# Mutations in a minibinder against a BACON domain-containing protein

The starting design is a 69-residue, four-helix minibinder that sits against strands and loops of its target, a BACON domain-containing protein.

Target sequence: MAEISITTKLEELKVLFNQMKEVYYVSKVNSDLATLAAFDMELPVLSDGVTFDTGAADVSKIKLTTGATWTSVANAGDSDIQFQVPSVAGKINDLLLNKKAETVTMTTTIDGETYEGEGYNIEPKKVTGGLFMRSEDRQTALFLPNIEGYSNLVSEQDKPGYFNVSVSPLNDAKGASIYILRKKASD

Starting design: SKEEREKELIKEMGITEKEFEEKIKRYKEQMEDANPDDPSIKQLKKWYKKNKDEFTPSIKIIILIIESL

This is the structural model for those sequences.
């Protein structure tokens, strides 16, 4: 099997991800799409859609260095699927936002002035599970049965608050990380 | 004109009215705590008014729900 064939498939994936407009989430890793009764959530994706970054140049260095943790050097050679979800209340926030209440207090006196306050945890939220995506015309779909990554809240000028979600497609129990699905012609 | 917008969105998505109603129900359940006075909700509405043609069908459904709050 030629390297040209593998490269062509990666470029095809970049185009396919950019066409994805519907995104569904399932919390159970390694779900079998053929037997899945329901998705846990649908994630509304902002206007740029979904992007796929292969991180081509440093893939082997990243494998050696990190054992596949994206928090160290993941962006330099790891494949990332990225999309933005508006920060609306409810279950979307439960999935994408750290909600642990960590109330850590501090009181100190400096030069006779007393200060007191609270500590906060600003870590990104870890995201695991699976994703199912469909193109706008619903002729093409992508299924990622085993994802791992992070979500962080972003505030930008002239945009709503949104979650930036960045996940890596990991192999499922059958050894696949991305399934490319095409609608069968019925007529 | 809410009905007209729903009909246009159903046509754009290529789905049935039943599928659209199920999608609305799903998003309402996911947004059960939504508050129209929330700054992020207000900002999403404002951004949508400026950039209507740049949004996915899913965001358009979210906007319909938010406008009903």

Binder helix 2 faces the acidic target residues Glu22 and Glu42, helix 3 covers target Val88 and Pro160, and helix 4 lies along the hydrophobic stretch from target Pro44 to Leu46. All structures and binding effects here come from computation, not experiment. Each mutant derives from, and is compared with, the best binder so far, called the incumbent.

## 1. Lys23Glu + Asp33Glu

In binder helix 2, Lys23 forms salt bridges with target Glu22 and Glu42 and hydrogen-bonds to target Tyr24. Loop residue Asp33 grazes target Ala89 and Gly90. Predicted binding is greatly reduced, and no reliable pose emerges. Placing a carboxylate between two glutamates probably turns attraction into repulsion.

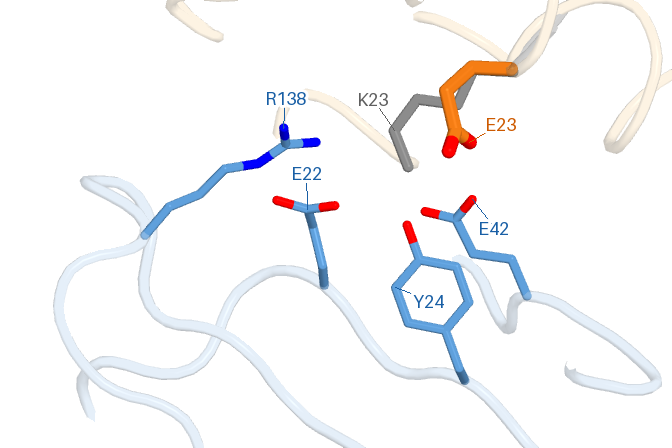
Lys23Glu is overlaid on the incumbent's pose (old side chain gray, new orange) beside target Glu22, Tyr24, Glu42 and Arg138 (blue). In every panel, a dashed line is a polar contact in that particular model; only those that persist from model to model count as bonds in the text.

## 2. Ile41Val + Leu44Arg

In binder helix 3, Ile41 touches target Val88 and Leu44 touches target Pro160. The predicted effect is strongly negative. The binder cannot be placed with confidence, perhaps because arginine brings charge into a nonpolar contact while valine shortens another.

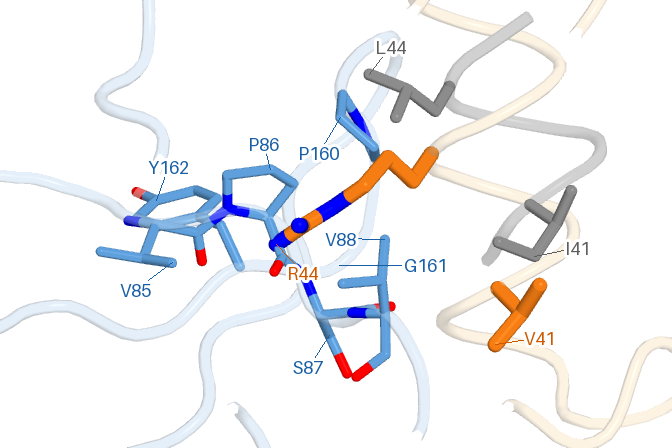
Ile41Val + Leu44Arg is overlaid on the incumbent's pose near target Pro86, Val88 and Pro160.

## 3. Arg26Gln + Gln30Asn

On binder helix 2, Arg26 rests against target Glu42, while Gln30 touches target Met41 and hydrogen-bonds to the backbones of target Glu42 and Lys91. Predicted binding is reduced. Gln26 makes no lasting contact and Asn30 reaches only target Lys91, suggesting that the shorter side chains lack reach.

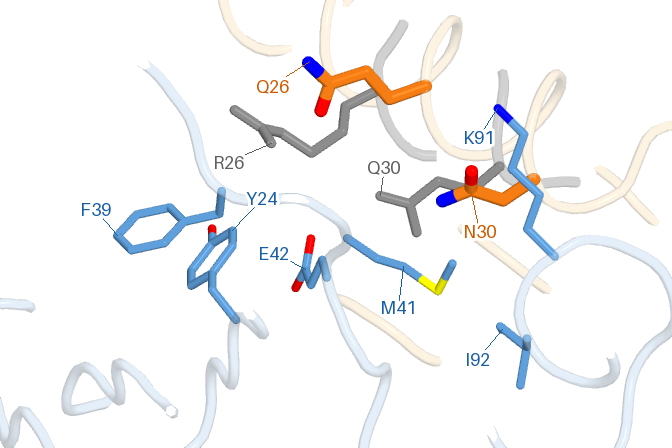
Arg26Gln + Gln30Asn is shown with target Met41, Glu42 and Lys91.

## 4. Gln43Lys + Trp47Tyr + Lys50Glu + Ile59Phe

Binder Gln43 and Trp47 touch target Pro160, with Trp47 also reaching target Leu46 and Lys159. Lys50 has no stable partner, and Ile59 in helix 4 covers target Pro44, Val45, Leu46 and Pro86. The predicted effect is negative. Lys43 adds target Lys159, but Tyr47 keeps only Pro160, and Phe59 loses target Pro44 and Val45. Thinner hydrophobic packing may be responsible.

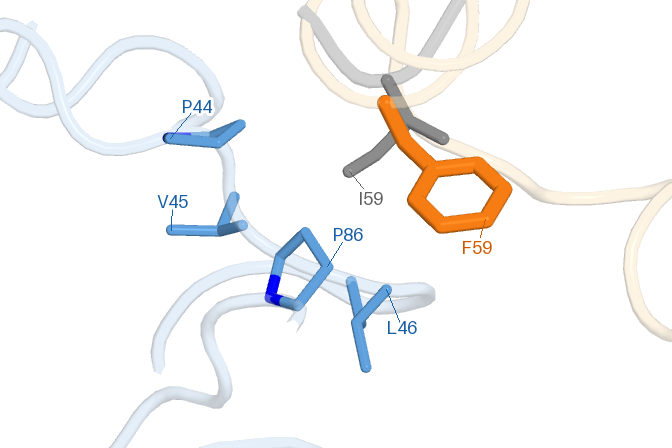
Ile59Phe is shown with target Pro44, Val45, Leu46 and Pro86.

## 5. Lys23Glu + Gln30Asn

Binder Lys23 pairs with target Glu22 and Glu42, and Gln30 contacts target Met41, Glu42 and Lys91. Predicted binding is sharply reduced, leaving no dependable pose. The charge reversal shared with mutant 1 is the likeliest cause.

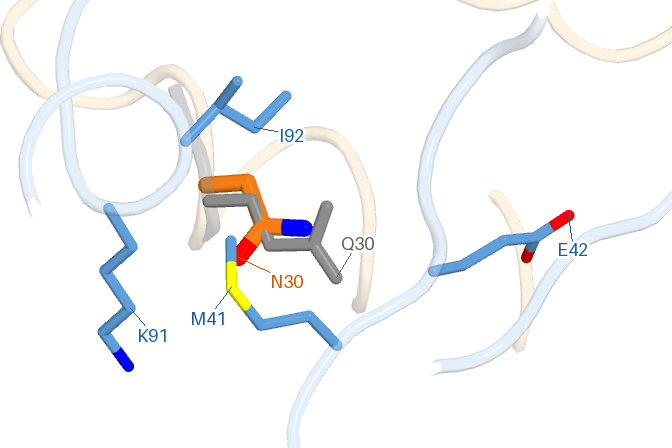
Gln30Asn is overlaid on the incumbent's pose near target Met41, Glu42 and Lys91.

## 6. Gln30Phe + Met31Phe

Binder Gln30 lies against target Met41, and its neighbor Met31 against target Val88. The pair has a large negative predicted effect. No convincing complex forms, possibly because two rigid rings crowd this part of helix 2.

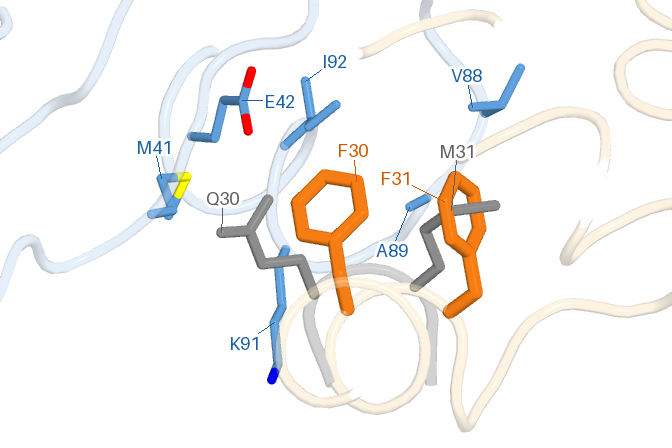
Gln30Phe + Met31Phe is shown with target Met41, Val88 and Lys91.

## 7. Tyr27Phe + Ser40Asn

Binder Tyr27 in helix 2 hydrogen-bonds to target Glu42 and touches Pro44, while Ser40 in helix 3 skims target Ser87 and Pro160. Predicted binding is improved, and both mutations are kept. Phe27 preserves the ring packing without the hydroxyl. Asn40 hydrogen-bonds to the backbones of target Ser87 and Gly161, and the binder's Glu54 backbone gains a bond to target Ser47. Added loop anchoring may help, although neither mutation is tested alone.

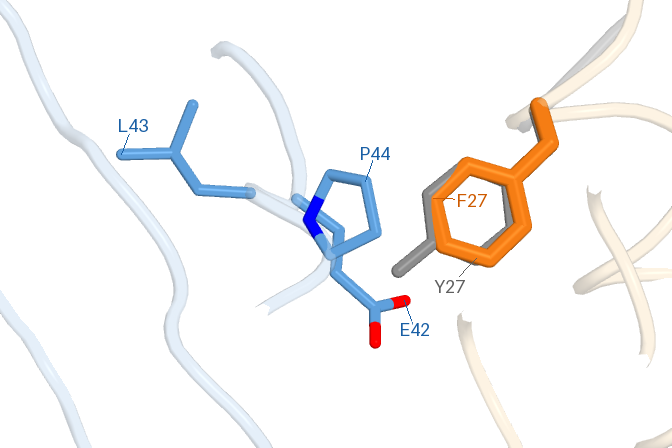
Tyr27Phe is shown with target Glu42, Leu43 and Pro44.

## 8. Glu6Lys + Gln30Met + Ile59Leu + Ile62Val

Binder Glu6 in helix 1 has no steady target partner, Gln30 contacts target Met41, Glu42 and Lys91, and both isoleucines touch target Pro44. The predicted effect is positive, making this the incumbent. Met30 meets target Ile92, while Leu59 and Val62 retain target Pro44. Binder Arg26 trades a salt bridge with target Glu42 for hydrogen bonds to the backbones of target Phe39 and Asp40, a rearrangement that may contribute.

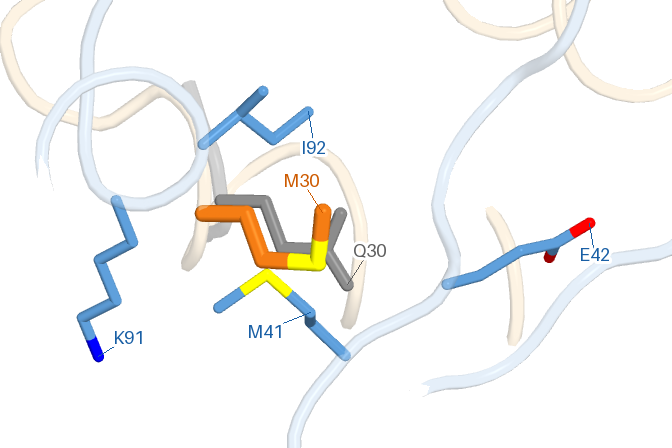
Gln30Met is shown with target Met41, Lys91 and Ile92.

## 9. Arg26Lys + Ala34Phe

Binder Arg26 bonds to the target backbone at Phe39 and Asp40, and loop residue Ala34 brushes target Val88. Predicted binding is reduced. Neither replacement holds a contact. Lysine keeps the charge but probably cannot reproduce arginine's spread of hydrogen-bond donors.

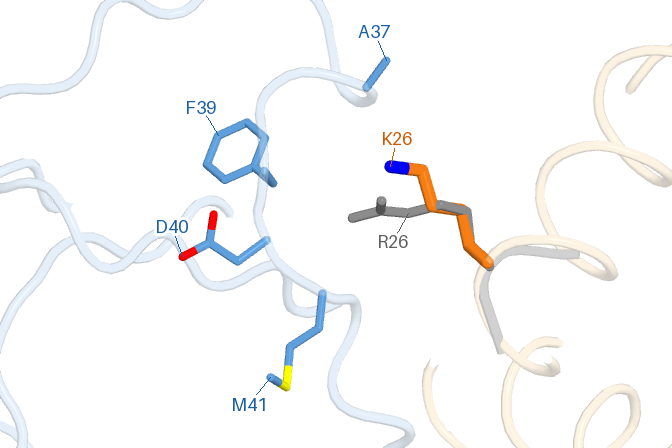
Arg26Lys is shown with target Phe39 and Asp40.

## 10. Phe27Tyr + Glu29Asp + Gln43Leu + Ser58Asn

Binder Phe27 touches target Glu42 and Pro44, Glu29 grazes target Lys91, Gln43 meets target Pro160, and Ser58 in helix 4 hydrogen-bonds to target Glu42. The predicted effect is strongly negative. Tyr27 regains its bond and Leu43 spreads along target Asp158 to Pro160, but Asn58 switches to the backbone of target Lys21. Binder Lys23 loses target Tyr24, and Arg26 leaves its backbone partners. Disturbing this polar network plausibly outweighs the gains.

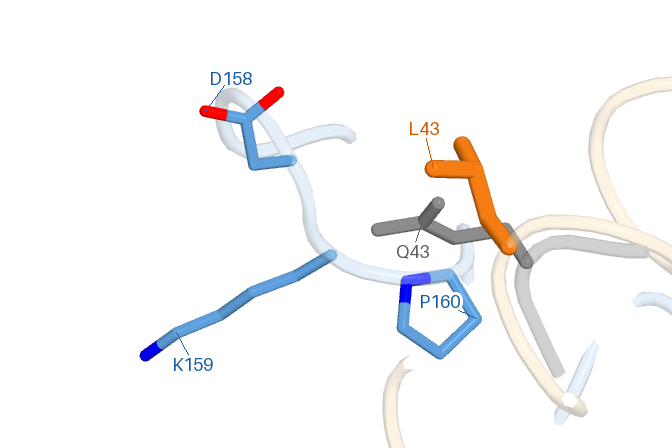
Gln43Leu is shown with target Asp158, Lys159 and Pro160.

## 11. Arg26Met + Gln43Asn

Binder Arg26 engages target Phe39 and Asp40, and Gln43 rests on target Pro160. Together, the mutations reduce predicted binding. Asn43 keeps its contact, while Met26 settles against target Met41 and Glu42, apparently a poor exchange for arginine's hydrogen bonds.

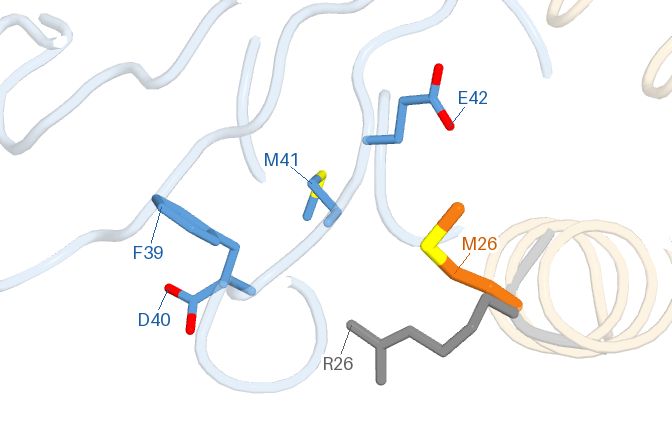
Arg26Met is shown with target Phe39, Asp40, Met41 and Glu42.

## 12. Met30Asn + Trp47Tyr

Binder Met30 touches target Ile92 and shares a backbone hydrogen bond with target Lys91. Trp47 lies against target Lys159 and Pro160. Predicted binding is improved, and both mutations carry forward. Asn30 keeps only the backbone bond, and Tyr47 keeps both partners, so the contacts do not explain the gain. Both residues appeared in earlier, poorer mutants, where accompanying mutations or a different background may have mattered.

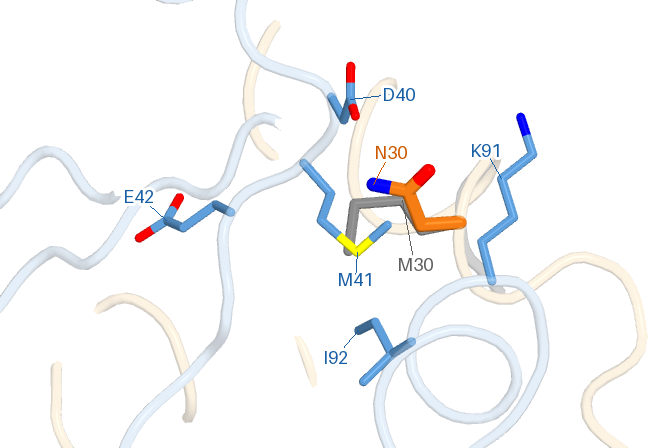
Met30Asn is shown with target Met41, Lys91 and Ile92.

## 13. Phe27His + Glu54Tyr

Binder Phe27 covers target Glu42 and Pro44, and loop residue Glu54 bonds through its backbone to target Ser47. Predicted binding is greatly reduced. Yet His27 adds a hydrogen bond to target Glu42, and Tyr54 adds one to target Asp48. The contacts leave the loss unexplained, though burying a more polar ring at position 27 may be costly.

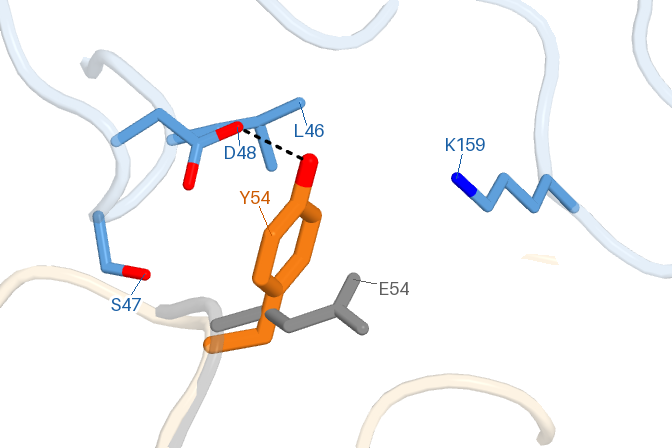
Glu54Tyr is shown with target Ser47 and Asp48.

## 14. Leu44Met + Tyr47Trp

Binder Leu44 touches target Pro86 and Pro160, and Tyr47 touches target Lys159 and Pro160. The predicted effect is negative. Those contacts persist and Met44 adds target Val88, so the cause is unclear. Taken with mutant 12, this may reflect a preference for tyrosine at position 47.

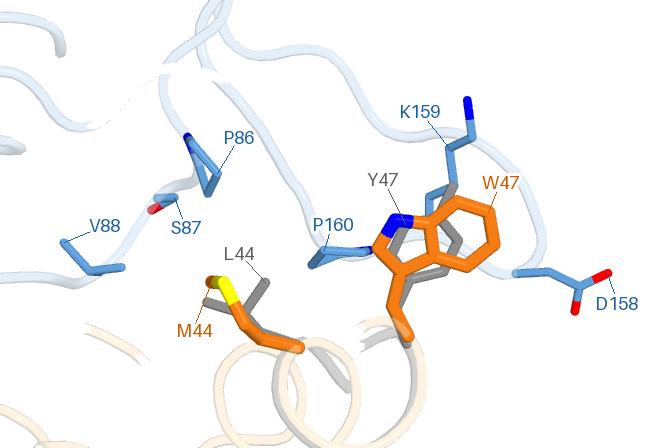
Leu44Met + Tyr47Trp is shown with target Pro86, Val88, Lys159 and Pro160.

## 15. Ser58Val + Leu59Met

Binder Ser58 hydrogen-bonds to target Glu42, and Leu59 nestles among target Pro44, Leu46 and Pro86. A large reduction in predicted binding follows. Met59 keeps the same partners, whereas Val58 touches target Pro44 and cannot bond to the glutamate. Losing the serine hydroxyl, as in mutant 10, is a plausible cause.

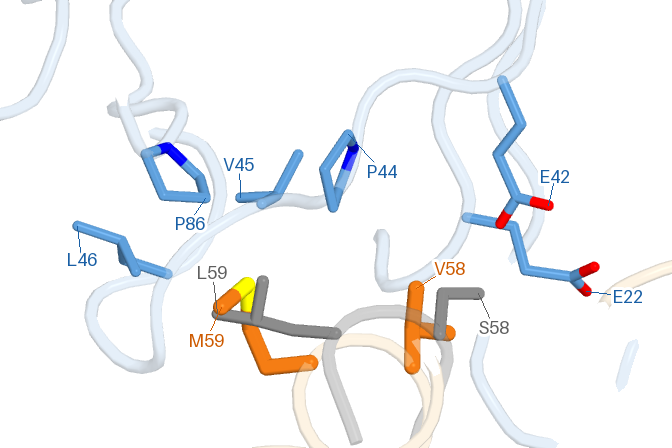
Ser58Val + Leu59Met is shown with target Glu42, Pro44, Leu46 and Pro86.

## 16. Ile15Pro + Lys23Glu

Binder loop residue Ile15 lightly contacts target Arg138, and Lys23 bridges target Glu22 and Glu42. The predicted effect is strongly negative, with no trustworthy pose. Proline may strain the loop, but charge repulsion would account for all three Lys23Glu mutants.

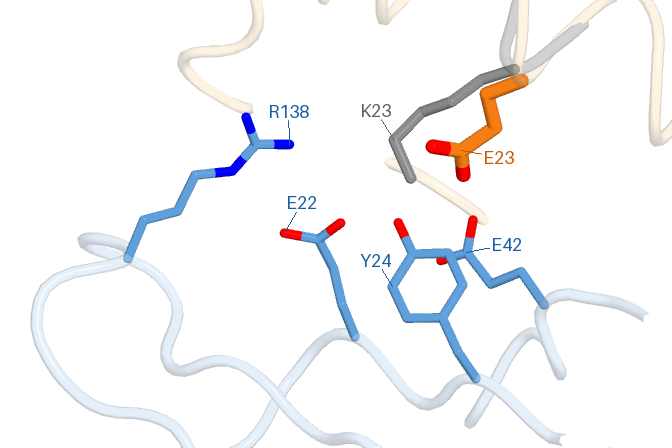
Lys23Glu is overlaid on the incumbent's pose near target Glu22, Tyr24 and Glu42.

## The final design and what the target favors

Mutant 12 is the best design, with predicted binding greatly improved over the start and a confidently modelled interface. It carries Glu6Lys + Tyr27Phe + Gln30Asn + Ser40Asn + Trp47Tyr + Ile59Leu + Ile62Val.

Final design: SKEERKKELIKEMGITEKEFEEKIKRFKENMEDANPDDPNIKQLKKYYKKNKDEFTPSLKIVILIIESL

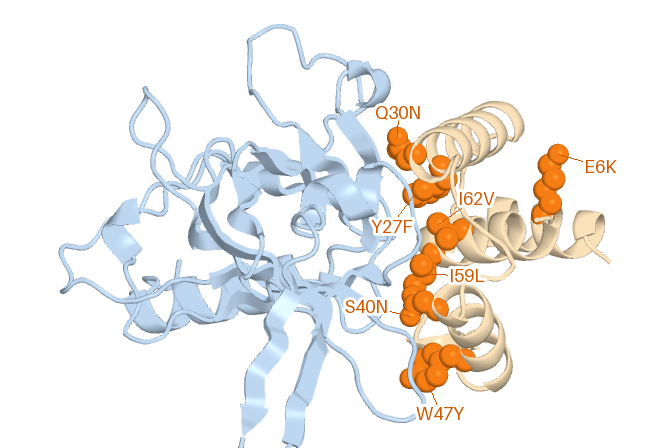
The final complex shows the target in pale blue and the binder in pale orange, with side chains changed from the start as orange spheres.

Because mutations always come in groups, preferences at single positions are inferences. Around target Glu22 and Glu42, the predictions favor a binder with lysine at 23, a small hydrogen-bond donor such as serine at 58, and phenylalanine at 27. They also favor side chains that bond to the target backbone, namely arginine at 26 and asparagine at 40.

Over the nonpolar surface of target Pro44, Leu46, Pro86, Val88 and Pro160, the favored binder has methionine at 31, branched aliphatic residues at 41, 44, 59 and 62, and tyrosine at 47. The predictions argue against an acid at 23, replacing Arg26 or Ser58, arginine at 44, and paired aromatic rings at 30 and 31.